# Fitting a nanobody around a tryptophan on a mycobacterial hydrolase

A tryptophan, with its broad, flat indole ring, sits on a helix at the heart of this binding site. The target is an alpha/beta hydrolase from Mycobacteriales, possibly just one domain of it, and the binder is a 115-residue nanobody. All structures and binding outcomes here come from computer prediction, with nothing measured at the bench.

Target sequence: MYLAEFVAPGPLTDDIADELSWKTAEFTSRIVLIVHGRRVGAQCLSLCWKELKIRRGTAVAVTTDRGFHPPDLEDRRALKEFTELFQTLTARR

Starting nanobody: EVQLVESGGGLVQTGDSLRLSCAASGSDAGKYSIAWFRQAPGKQRELVARVTSTGAAYYADFAKVRFTISRDTAKQTVYLQMSSLRPEDTAVYYCAVLIGDEFYWGQGTQVTVSS

Computed backbone of the complex, before any changes:
Amino acid sequence: MYLAEFVAPGPLTDDIADELSWKTAEFTSRIVLIVHGRRVGAQCLSLCWKELKIRRGTAVAVTTDRGFHPPDLEDRRALKEFTELFQTLTARR
Amino acid sequence: EVQLVESGGGLVQTGDSLRLSCAASGSDAGKYSIAWFRQAPGKQRELVARVTSTGAAYYADFAKVRFTISRDTAKQTVYLQMSSLRPEDTAVYYCAVLIGDEFYWGQGTQVTVSS
């Protein structure tokens, strides 16, 4: 299992949440977002992002595991690409 | 509960155009975003384009100029118009829908672009 922690550069929007959910489909890894003590599958962001109340400064953690293409390497790529996309999209707001 | 069927793939030459279709059936798929992905041998699956229920479209950088995604809600069908095809576009193309926390995938349609 791999972990990244960061501070959200800005809030989510419908468009950002949807893009992040669809980014998870590029990997076989299980990608889990942890915010305000809640654990959610990252693919659920398009549905549930408003309830997470993510704003500039919110502590965010992401975990990856169970990647198959190949094991461990895919989990590291998924963690890197998902967290970079999250920070890039929310920094423009 | 949702079934997606891709069609329109085939063997074409560099520079050709091709339109892929993704037919959605089984439930009210029209209220969900649908996306096209592709996967070439030995490469990871990658997003090509995504269209929302209202028709807003989003593209991967490689697709922005040459590909257009659209949907016909009356037919519950999403299209990917591909123009100026190149050998690097050779891949299996899949459509997908996200319902709740689950992705549903079609079987894929092969696109092969010869030089």
């Amino acid at each position: 299992m791999y972990l990244a922690e960061f501070v959200a550069p800005g809030p989510l929007t419908d468009d950002i949440a949807d893009e992040l959910s669809w980014k998870t489909a590029e990997f076989t890894s299980r990608i889990v977002l942890i915010v305000h003590g809640r654990r959610v599958g990252a693919q659920c962001l398009s549905l549930c992002w408003k309830e997470l109340k993510i704003r500039r400064g919110t502590a965010v953690a992401v975990t990856t595991d169970r990647g198959f293409h190949p094991p461990d390497l895919e989990d590291r790529r998924a963690l890197k690409e998902f967290t970079e996309l999250f920070q890039t999209l929310t920094a423009r707001r | 509960e949702v079934q997606l069927v891709e069609s329109g793939g085939g063997l074409v030459q560099t520079g050709d155009s091709l339109r892929l279709s993704c037919a959605a059936s089984g439930s009210d798929a029209g209220k969900y975003s649908i996306a096209w992905f592709r996967q070439a041998p030995g490469k990871q699956r990658e997003l090509v384009a995504r269209v929302t229920s209202t028709g807003a479209a989003y593209y991967a950088d490689f697709a922005k100029v040459r590909f257009t995604i659209s949907r016909d809600t009356a037919k519950q069908t999403v299209y990917l118009q591909m123009s100026s095809l190149r050998p690097e576009d050779t891949a299996v193309y899949y459509c997908a829908v996200l319902i709740g926390d689950e992705f549903y995938w079609g079987q894929g349609t092969q696109v092969t672009v010869s030089s």

Numbering runs sequentially along each chain, without an antibody numbering scheme. The target's tryptophan is Trp22, and the nanobody surrounds it with Ser33 and Ala35 from CDR1, framework Phe37, Arg50 from CDR2, and Ala96, Leu98 and Phe103 from CDR3. Each trial swaps nanobody residues in the current lead, the best design so far, which is initially the starting sequence.

## Trial 1: Phe103Tyr

Phe103, in CDR3, rests against the target's Trp22, Ala25 and Gln43. Due to Phe103Tyr, the predicted interaction is severely undermined.

Tyrosine keeps those contacts and adds hydrogen bonds to target Thr24 and the backbone of Ser21 and Ala25. The contacts do not explain the loss, though burying a hydroxyl may cost more than its bonds repay.

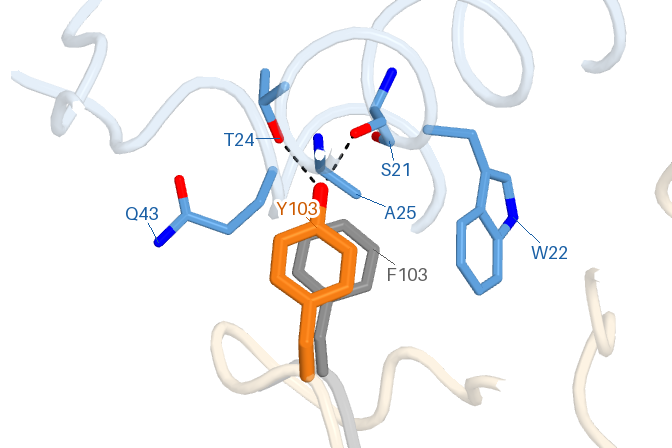
Phe103Tyr beside Ser21, Trp22, Thr24, Ala25 and Gln43, with the old side chain gray, the new one orange and target residues blue. Throughout, dashed lines are the polar contacts of just the one model drawn; some don't hold up in repeat predictions, and the text doesn't count them.

## Trial 2: Phe103Trp

The same phenyl ring, lying against target Trp22, Ala25 and Gln43, becomes an indole. This swap greatly weakens predicted affinity.

No reliable bound arrangement emerges. The larger ring may not fit the available space.

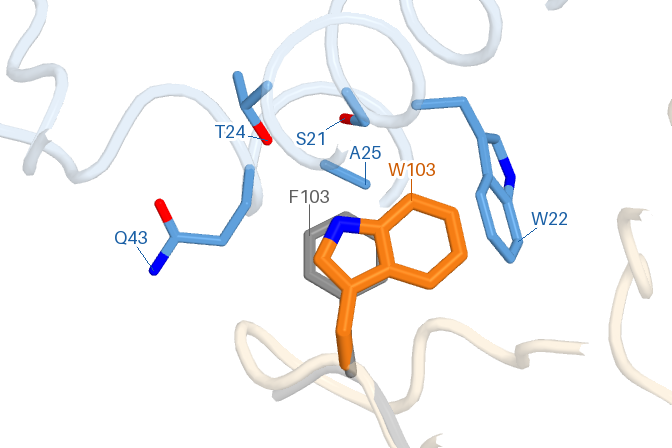
Phe103Trp overlaid on the earlier pose, near target Trp22, Ala25 and Gln43.

## Trial 3: Arg50Glu and Asp101Gly

Arg50 forms a salt bridge with target Asp18 and leans on Glu19 and Trp22. Asp101, in CDR3, touches target Cys44 and makes a backbone hydrogen bond to Gln43. The computed binding call for the pair is a heavy loss.

The complex cannot be modelled with confidence. Glutamate could repel the acidic patch, and glycine could loosen the loop, but their effects are not separated.

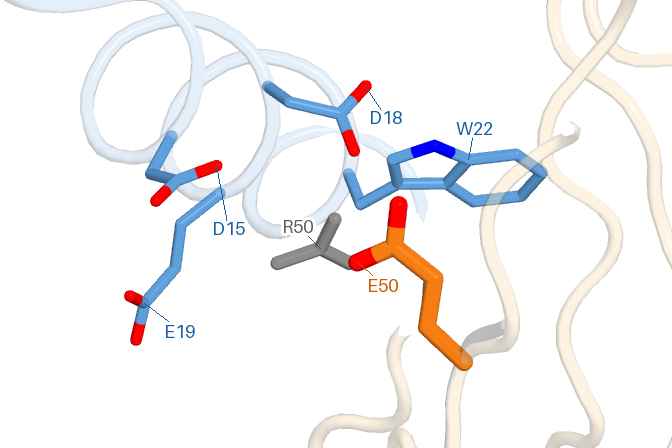
Arg50Glu superimposed on the earlier pose, facing target Asp15, Asp18, Glu19 and Trp22.

## Trial 4: Leu98Ile

Leu98, in CDR3, lies against target Trp22. With isoleucine there, the modelled interaction is badly undermined.

Ile98 touches target Ser21 and Trp22, and Arg50 gains a salt bridge to Glu19, but framework Leu47 loses its backbone hydrogen bond to target Glu26. Branching next to the backbone may shift how the nanobody sits.

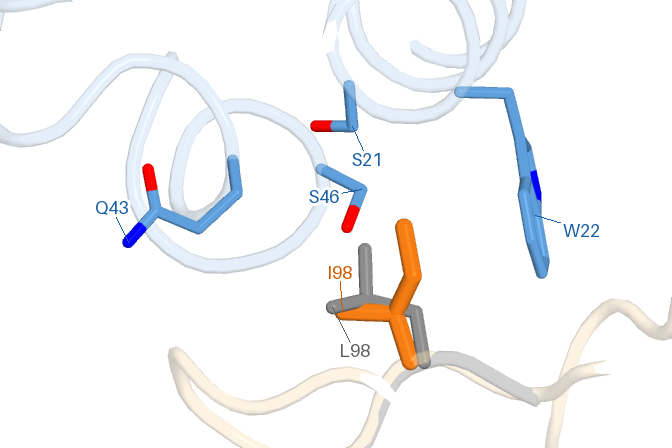
Leu98Ile with target Ser21, Trp22, Gln43 and Ser46.

## Trial 5: Arg50Phe and Phe103Val

Arg50 pairs with target Asp18 and touches Glu19 and Trp22, while Phe103 meets Trp22, Ala25 and Gln43. Together, these swaps sharply weaken predicted affinity.

The nanobody's placement becomes uncertain. A complementary charge and a ring's worth of packing at 103 disappear at once, so either could be responsible.

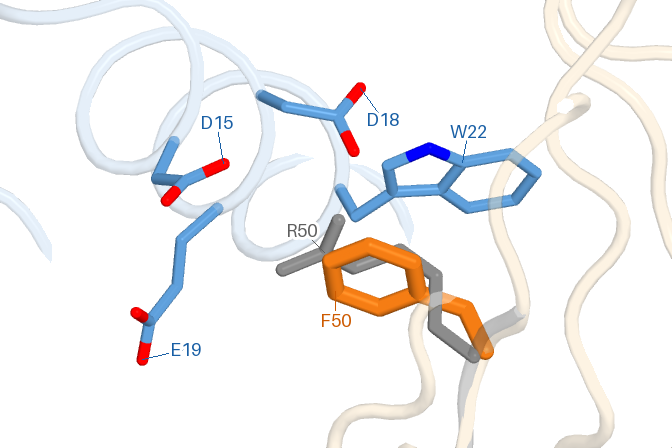
Arg50Phe laid over the earlier pose, near target Asp15, Asp18, Glu19 and Trp22.

## Trial 6: Phe103Leu

Leucine replaces the ring that contacts target Trp22, Ala25 and Gln43. The predicted binding call is a large loss.

No dependable pose is found. Leucine is hydrophobic too, so greasiness alone seems insufficient here.

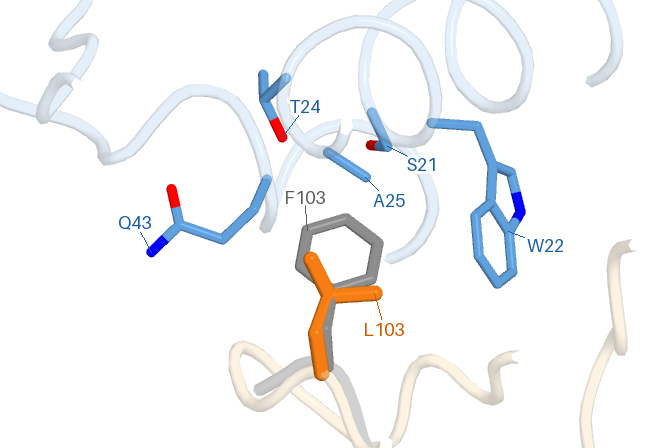
Phe103Leu beside target Trp22, Ala25 and Gln43.

## Trial 7: Ala35Ile and Val97Tyr

Ala35 sits against target Trp22, which CDR3's Val97 only grazes. Due to these swaps, the computed interaction is strongly undermined.

The binding geometry is left unresolved. Both side chains grow, and either might crowd the tryptophan or disturb the nanobody's own packing.

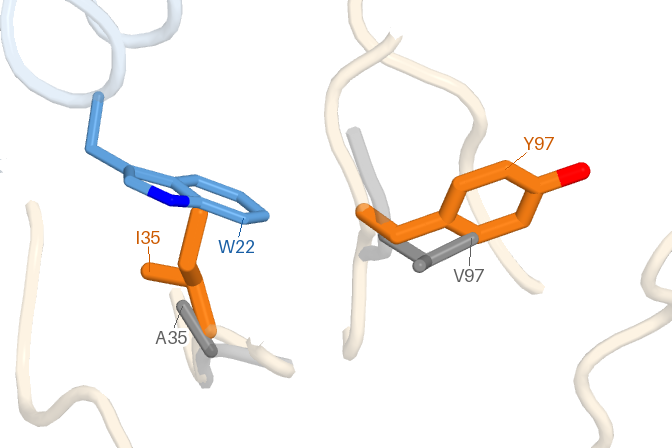
Ala35Ile and Val97Tyr mapped onto the earlier pose, with target Trp22.

## Trial 8: Phe103Met

A flexible chain takes over from the ring touching target Trp22, Ala25 and Gln43. The swap weakens expected affinity considerably.

The prediction settles on no trustworthy complex. Methionine probably cannot reproduce a rigid, flat packing surface.

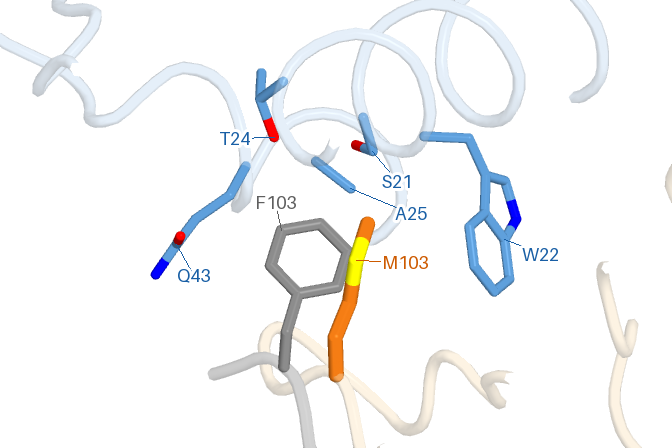
Phe103Met near target Trp22, Ala25 and Gln43.

## Trial 9: Ser33Leu and Phe103Leu

Ser33 and Phe103 both touch target Trp22, with Phe103 also reaching Ala25 and Gln43. The modelled binding call is a steep loss.

There is no convincing pose. Phe103Leu does this alone, so we learn only that Ser33Leu does not rescue it.

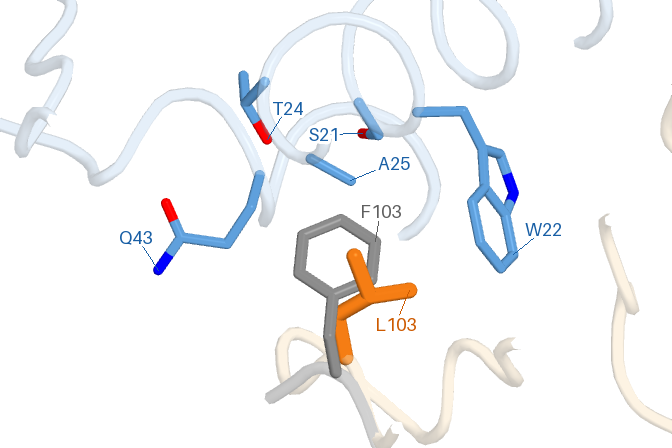
Phe103Leu set onto the earlier pose, beside target Trp22, Ala25 and Gln43.

## Trial 10: Leu98Arg

Leu98 offers target Trp22 a hydrophobic contact. With arginine in its place, the predicted interaction is essentially undisturbed.

Arg98 lies along target Ser21 and Trp22, forms a salt bridge with Asp18 and hydrogen-bonds to Ser46. Meanwhile, Asp101 loses its backbone bond to target Gln43. Gains and costs may cancel, and the current lead keeps leucine.

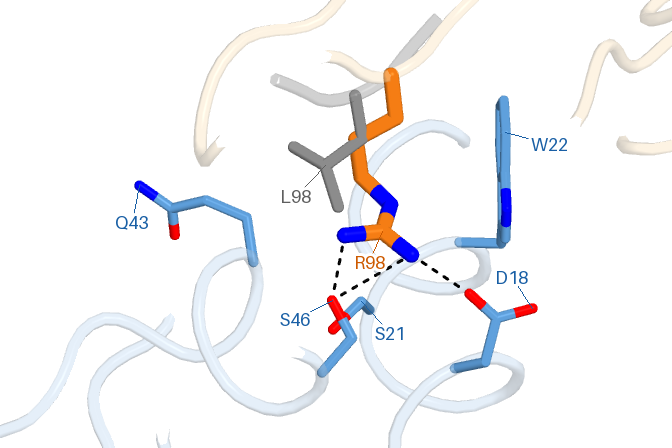
Leu98Arg among target Asp18, Ser21, Trp22, Gln43 and Ser46.

## Trial 11: Ser33Asp

Ser33 is a small, neutral neighbor of target Trp22. Swapping it for aspartate greatly weakens computed affinity.

The nanobody has no well-defined placement. A negative charge is plausibly unwelcome between an indole and the target's acidic Asp18.

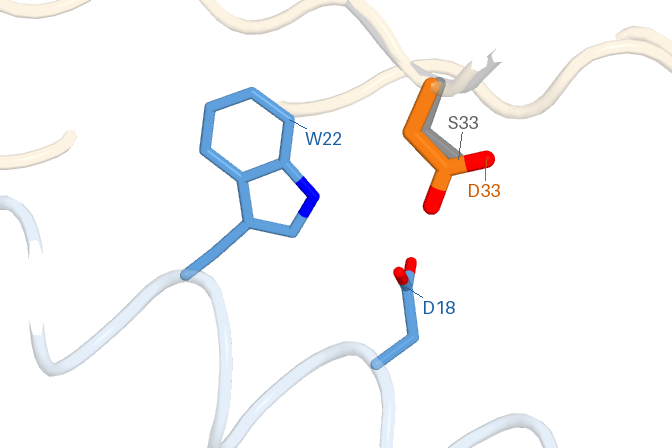
Ser33Asp overlaid on the earlier pose, near target Asp18 and Trp22.

## Trial 12: Ser33Pro and Asp101Ala

Ser33 touches target Trp22, while Asp101 contacts Cys44 and bonds through its backbone to Gln43. The predicted binding call is a gain, and this design becomes the current lead.

Pro33 still rests on Trp22, and Ala101 just brushes target Gln43, Cys44 and Leu47. Arg50 loses its salt bridge but stays against Asp18, and Ala96 eases away from Trp22. These contacts do not account for the gain. Proline may stiffen CDR1, or removing a carboxylate may make burial cheaper, but neither swap is tested alone.

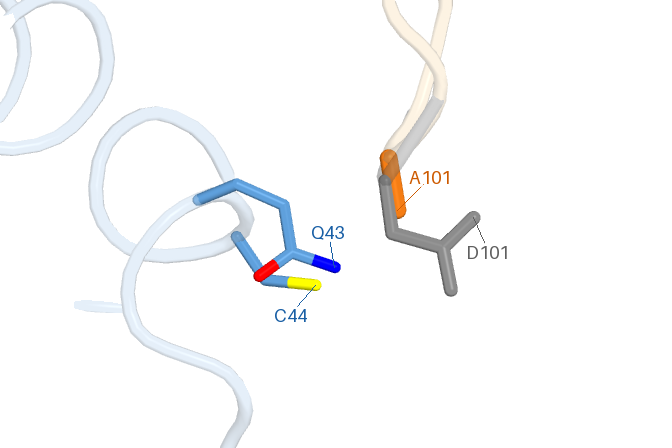
Asp101Ala beside target Gln43 and Cys44.

## Trial 13: Ala96Val and Phe103Ile

In the current lead, Ala96 only skims target Trp22, while Phe103 packs against Trp22, Ala25 and Gln43. Due to this pair, the modelled interaction is severely undermined.

Val96 reaches Trp22, but Ile103 makes only faint contact with target Thr24, Ala25 and Gln43. The nanobody also loses Leu47's backbone bond to Glu26, Arg50's packing on Asp18 and Tyr58's hydrogen bond to Asp15. Losing the ring is a likely cause, although valine may contribute.

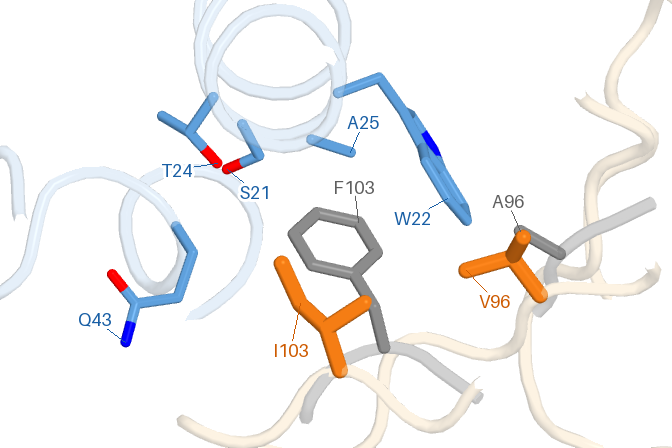
Phe103Ile and Ala96Val with target Trp22, Thr24, Ala25 and Gln43.

## Trial 14: Phe103Met

Phe103, still against target Trp22, Ala25 and Gln43, becomes methionine, now alongside Pro33 and Ala101. The swap sharply weakens predicted affinity.

Met103 holds Trp22 and Ala25 but misses Gln43. Arg50 gains contact with target Glu19 and Ala96 with Trp22, yet Pro33 leaves Trp22, and both Phe37 and Leu47 lose their hold on target Glu26. The phenyl ring seems to help seat the whole interface.

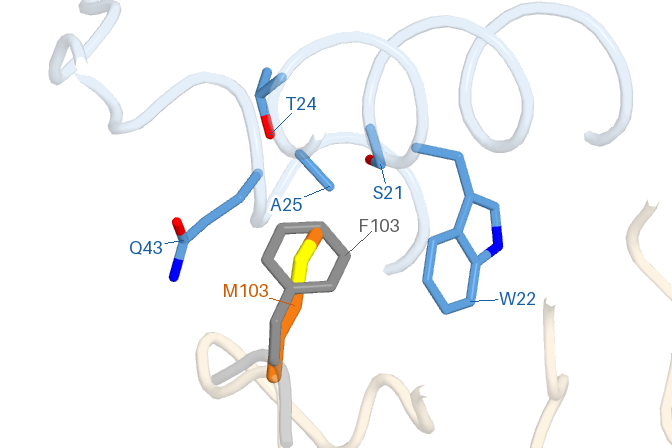
Phe103Met in the Pro33/Ala101 design, near target Trp22, Ala25 and Gln43.

## Trial 15: Phe103Leu

Leucine replaces the current lead's ring against target Trp22, Ala25 and Gln43. The computed binding call is a major loss.

No credible bound arrangement appears, suggesting that the preference for phenylalanine holds in both backgrounds.

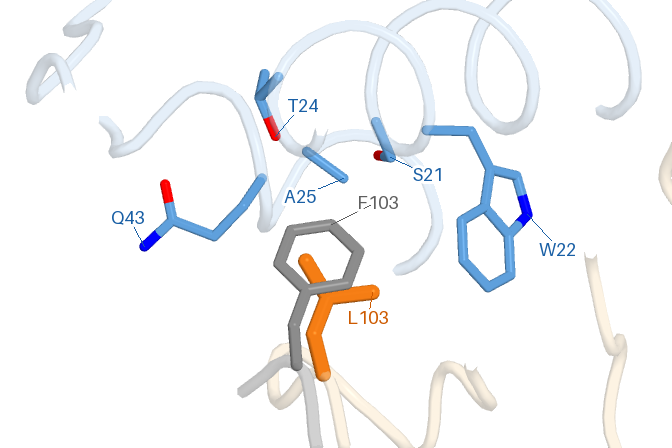
Phe103Leu in the Pro33/Ala101 design, beside target Trp22, Ala25 and Gln43.

## Trial 16: Pro33Ala and Val97Phe

Pro33 presses against target Trp22, whereas Val97 hardly reaches it. With both swapped, the predicted interaction is badly undermined.

Ala33 and Phe97 only graze the indole, and Arg50 trades its packing on target Asp18 for a salt bridge. Lost proline contact or poorly accommodated bulk at 97 could each explain the drop.

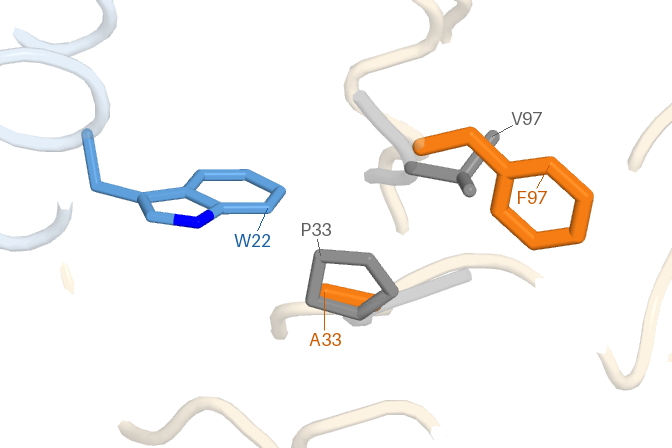
Pro33Ala and Val97Phe with target Trp22.

## Trial 17: Ala35Met

Ala35 places its methyl group against target Trp22. Lengthening it to methionine greatly weakens expected affinity.

The docking becomes unreliable. Together with the earlier pair containing Ala35Ile, this suggests that a small residue here leaves room for the indole.

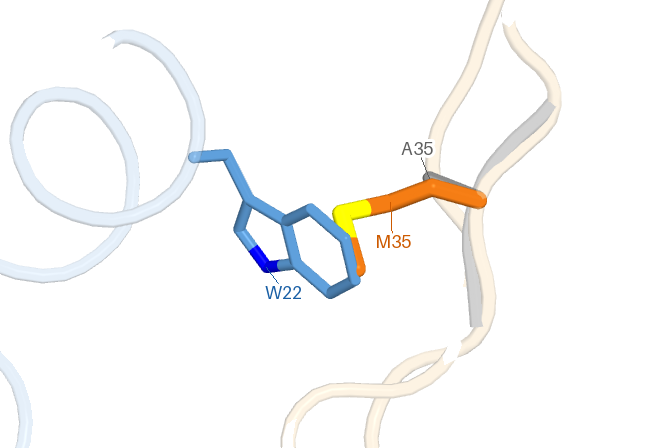
Ala35Met superimposed on the earlier pose, next to target Trp22.

## Trial 18: Lys31Ser

Lys31, in CDR1, has no consistent contact with the target. The predicted binding call for Lys31Ser is no real change.

Serine makes no lasting contact either, which probably explains the indifference. The current lead keeps lysine.

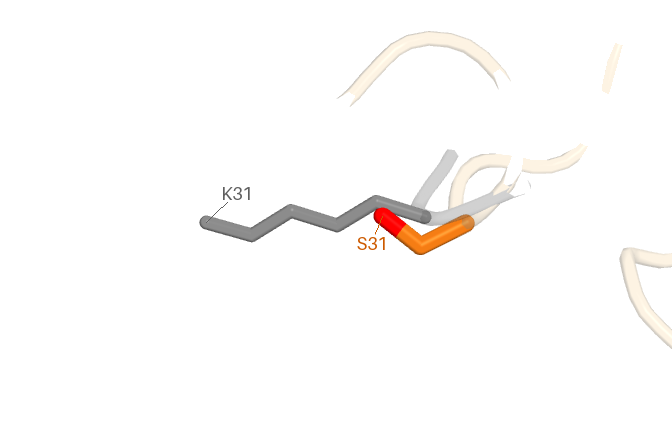
Lys31Ser, with no target residue close enough to draw.

## Trial 19: Leu98Phe

Leu98 lies against target Trp22. Due to Leu98Phe, the predicted interaction is reinforced, and the swap joins the current lead.

Phe98 contacts the same tryptophan, perhaps offering it a broader, aromatic surface. Like leucine and the tolerated arginine, it lacks isoleucine's branch beside the backbone.

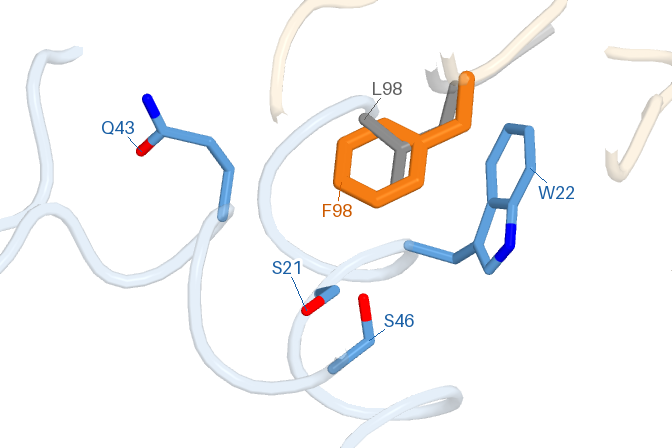
Leu98Phe with target Ser21, Trp22, Gln43 and Ser46.

## The resulting design

The best design overall carries Ser33Pro, Leu98Phe and Asp101Ala. It is predicted to bind better than the start, with a confidently modelled interface.

Final nanobody: EVQLVESGGGLVQTGDSLRLSCAASGSDAGKYPIAWFRQAPGKQRELVARVTSTGAAYYADFAKVRFTISRDTAKQTVYLQMSSLRPEDTAVYYCAVFIGAEFYWGQGTQVTVSS

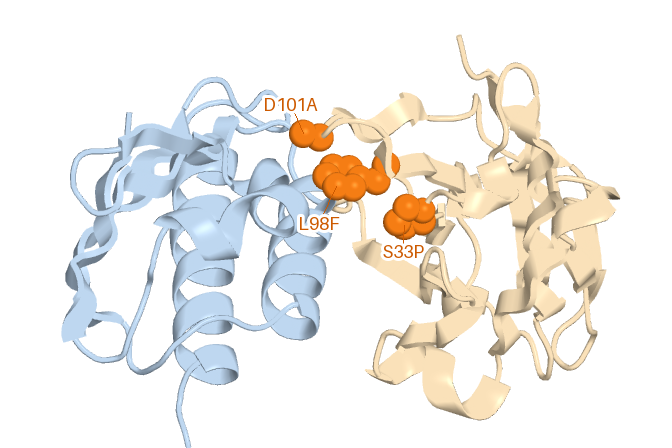
The final complex, with the target pale blue, the nanobody pale orange and side chains that differ from the start as orange spheres.

## What this target wants from a binder

The predictions favor a close-fitting, largely nonpolar cradle for target Trp22, built from the nanobody's Pro33, Ala35, Phe37, Arg50, Phe98 and Phe103. Position 103 is the most demanding of those explored, with phenylalanine outperforming every aromatic and aliphatic alternative. Position 35 appears to need a small side chain, while 98 does best with phenylalanine and tolerates arginine. Proline at 33 and alanine at 101, beside target Cys44, are favored as a pair.

Around this core, the modelled interface keeps Arg50 against target Asp18, although both swaps of that arginine came with a second change. The framework contributes too: Phe37 and Trp105 rest on target Ala25, Gln44 hydrogen-bonds to Arg77, Arg45 bonds to the backbone of Ala25, and Leu47's backbone bonds to Glu26. These framework positions were never varied.

The predictions argue against aspartate at 33, bulk at 35 and isoleucine at 98, and less directly against aromatics at 97 or an acid at 50. Extra hydrogen bonds and salt bridges bring no dependable predicted gain here, and the fit around the tryptophan appears to matter more.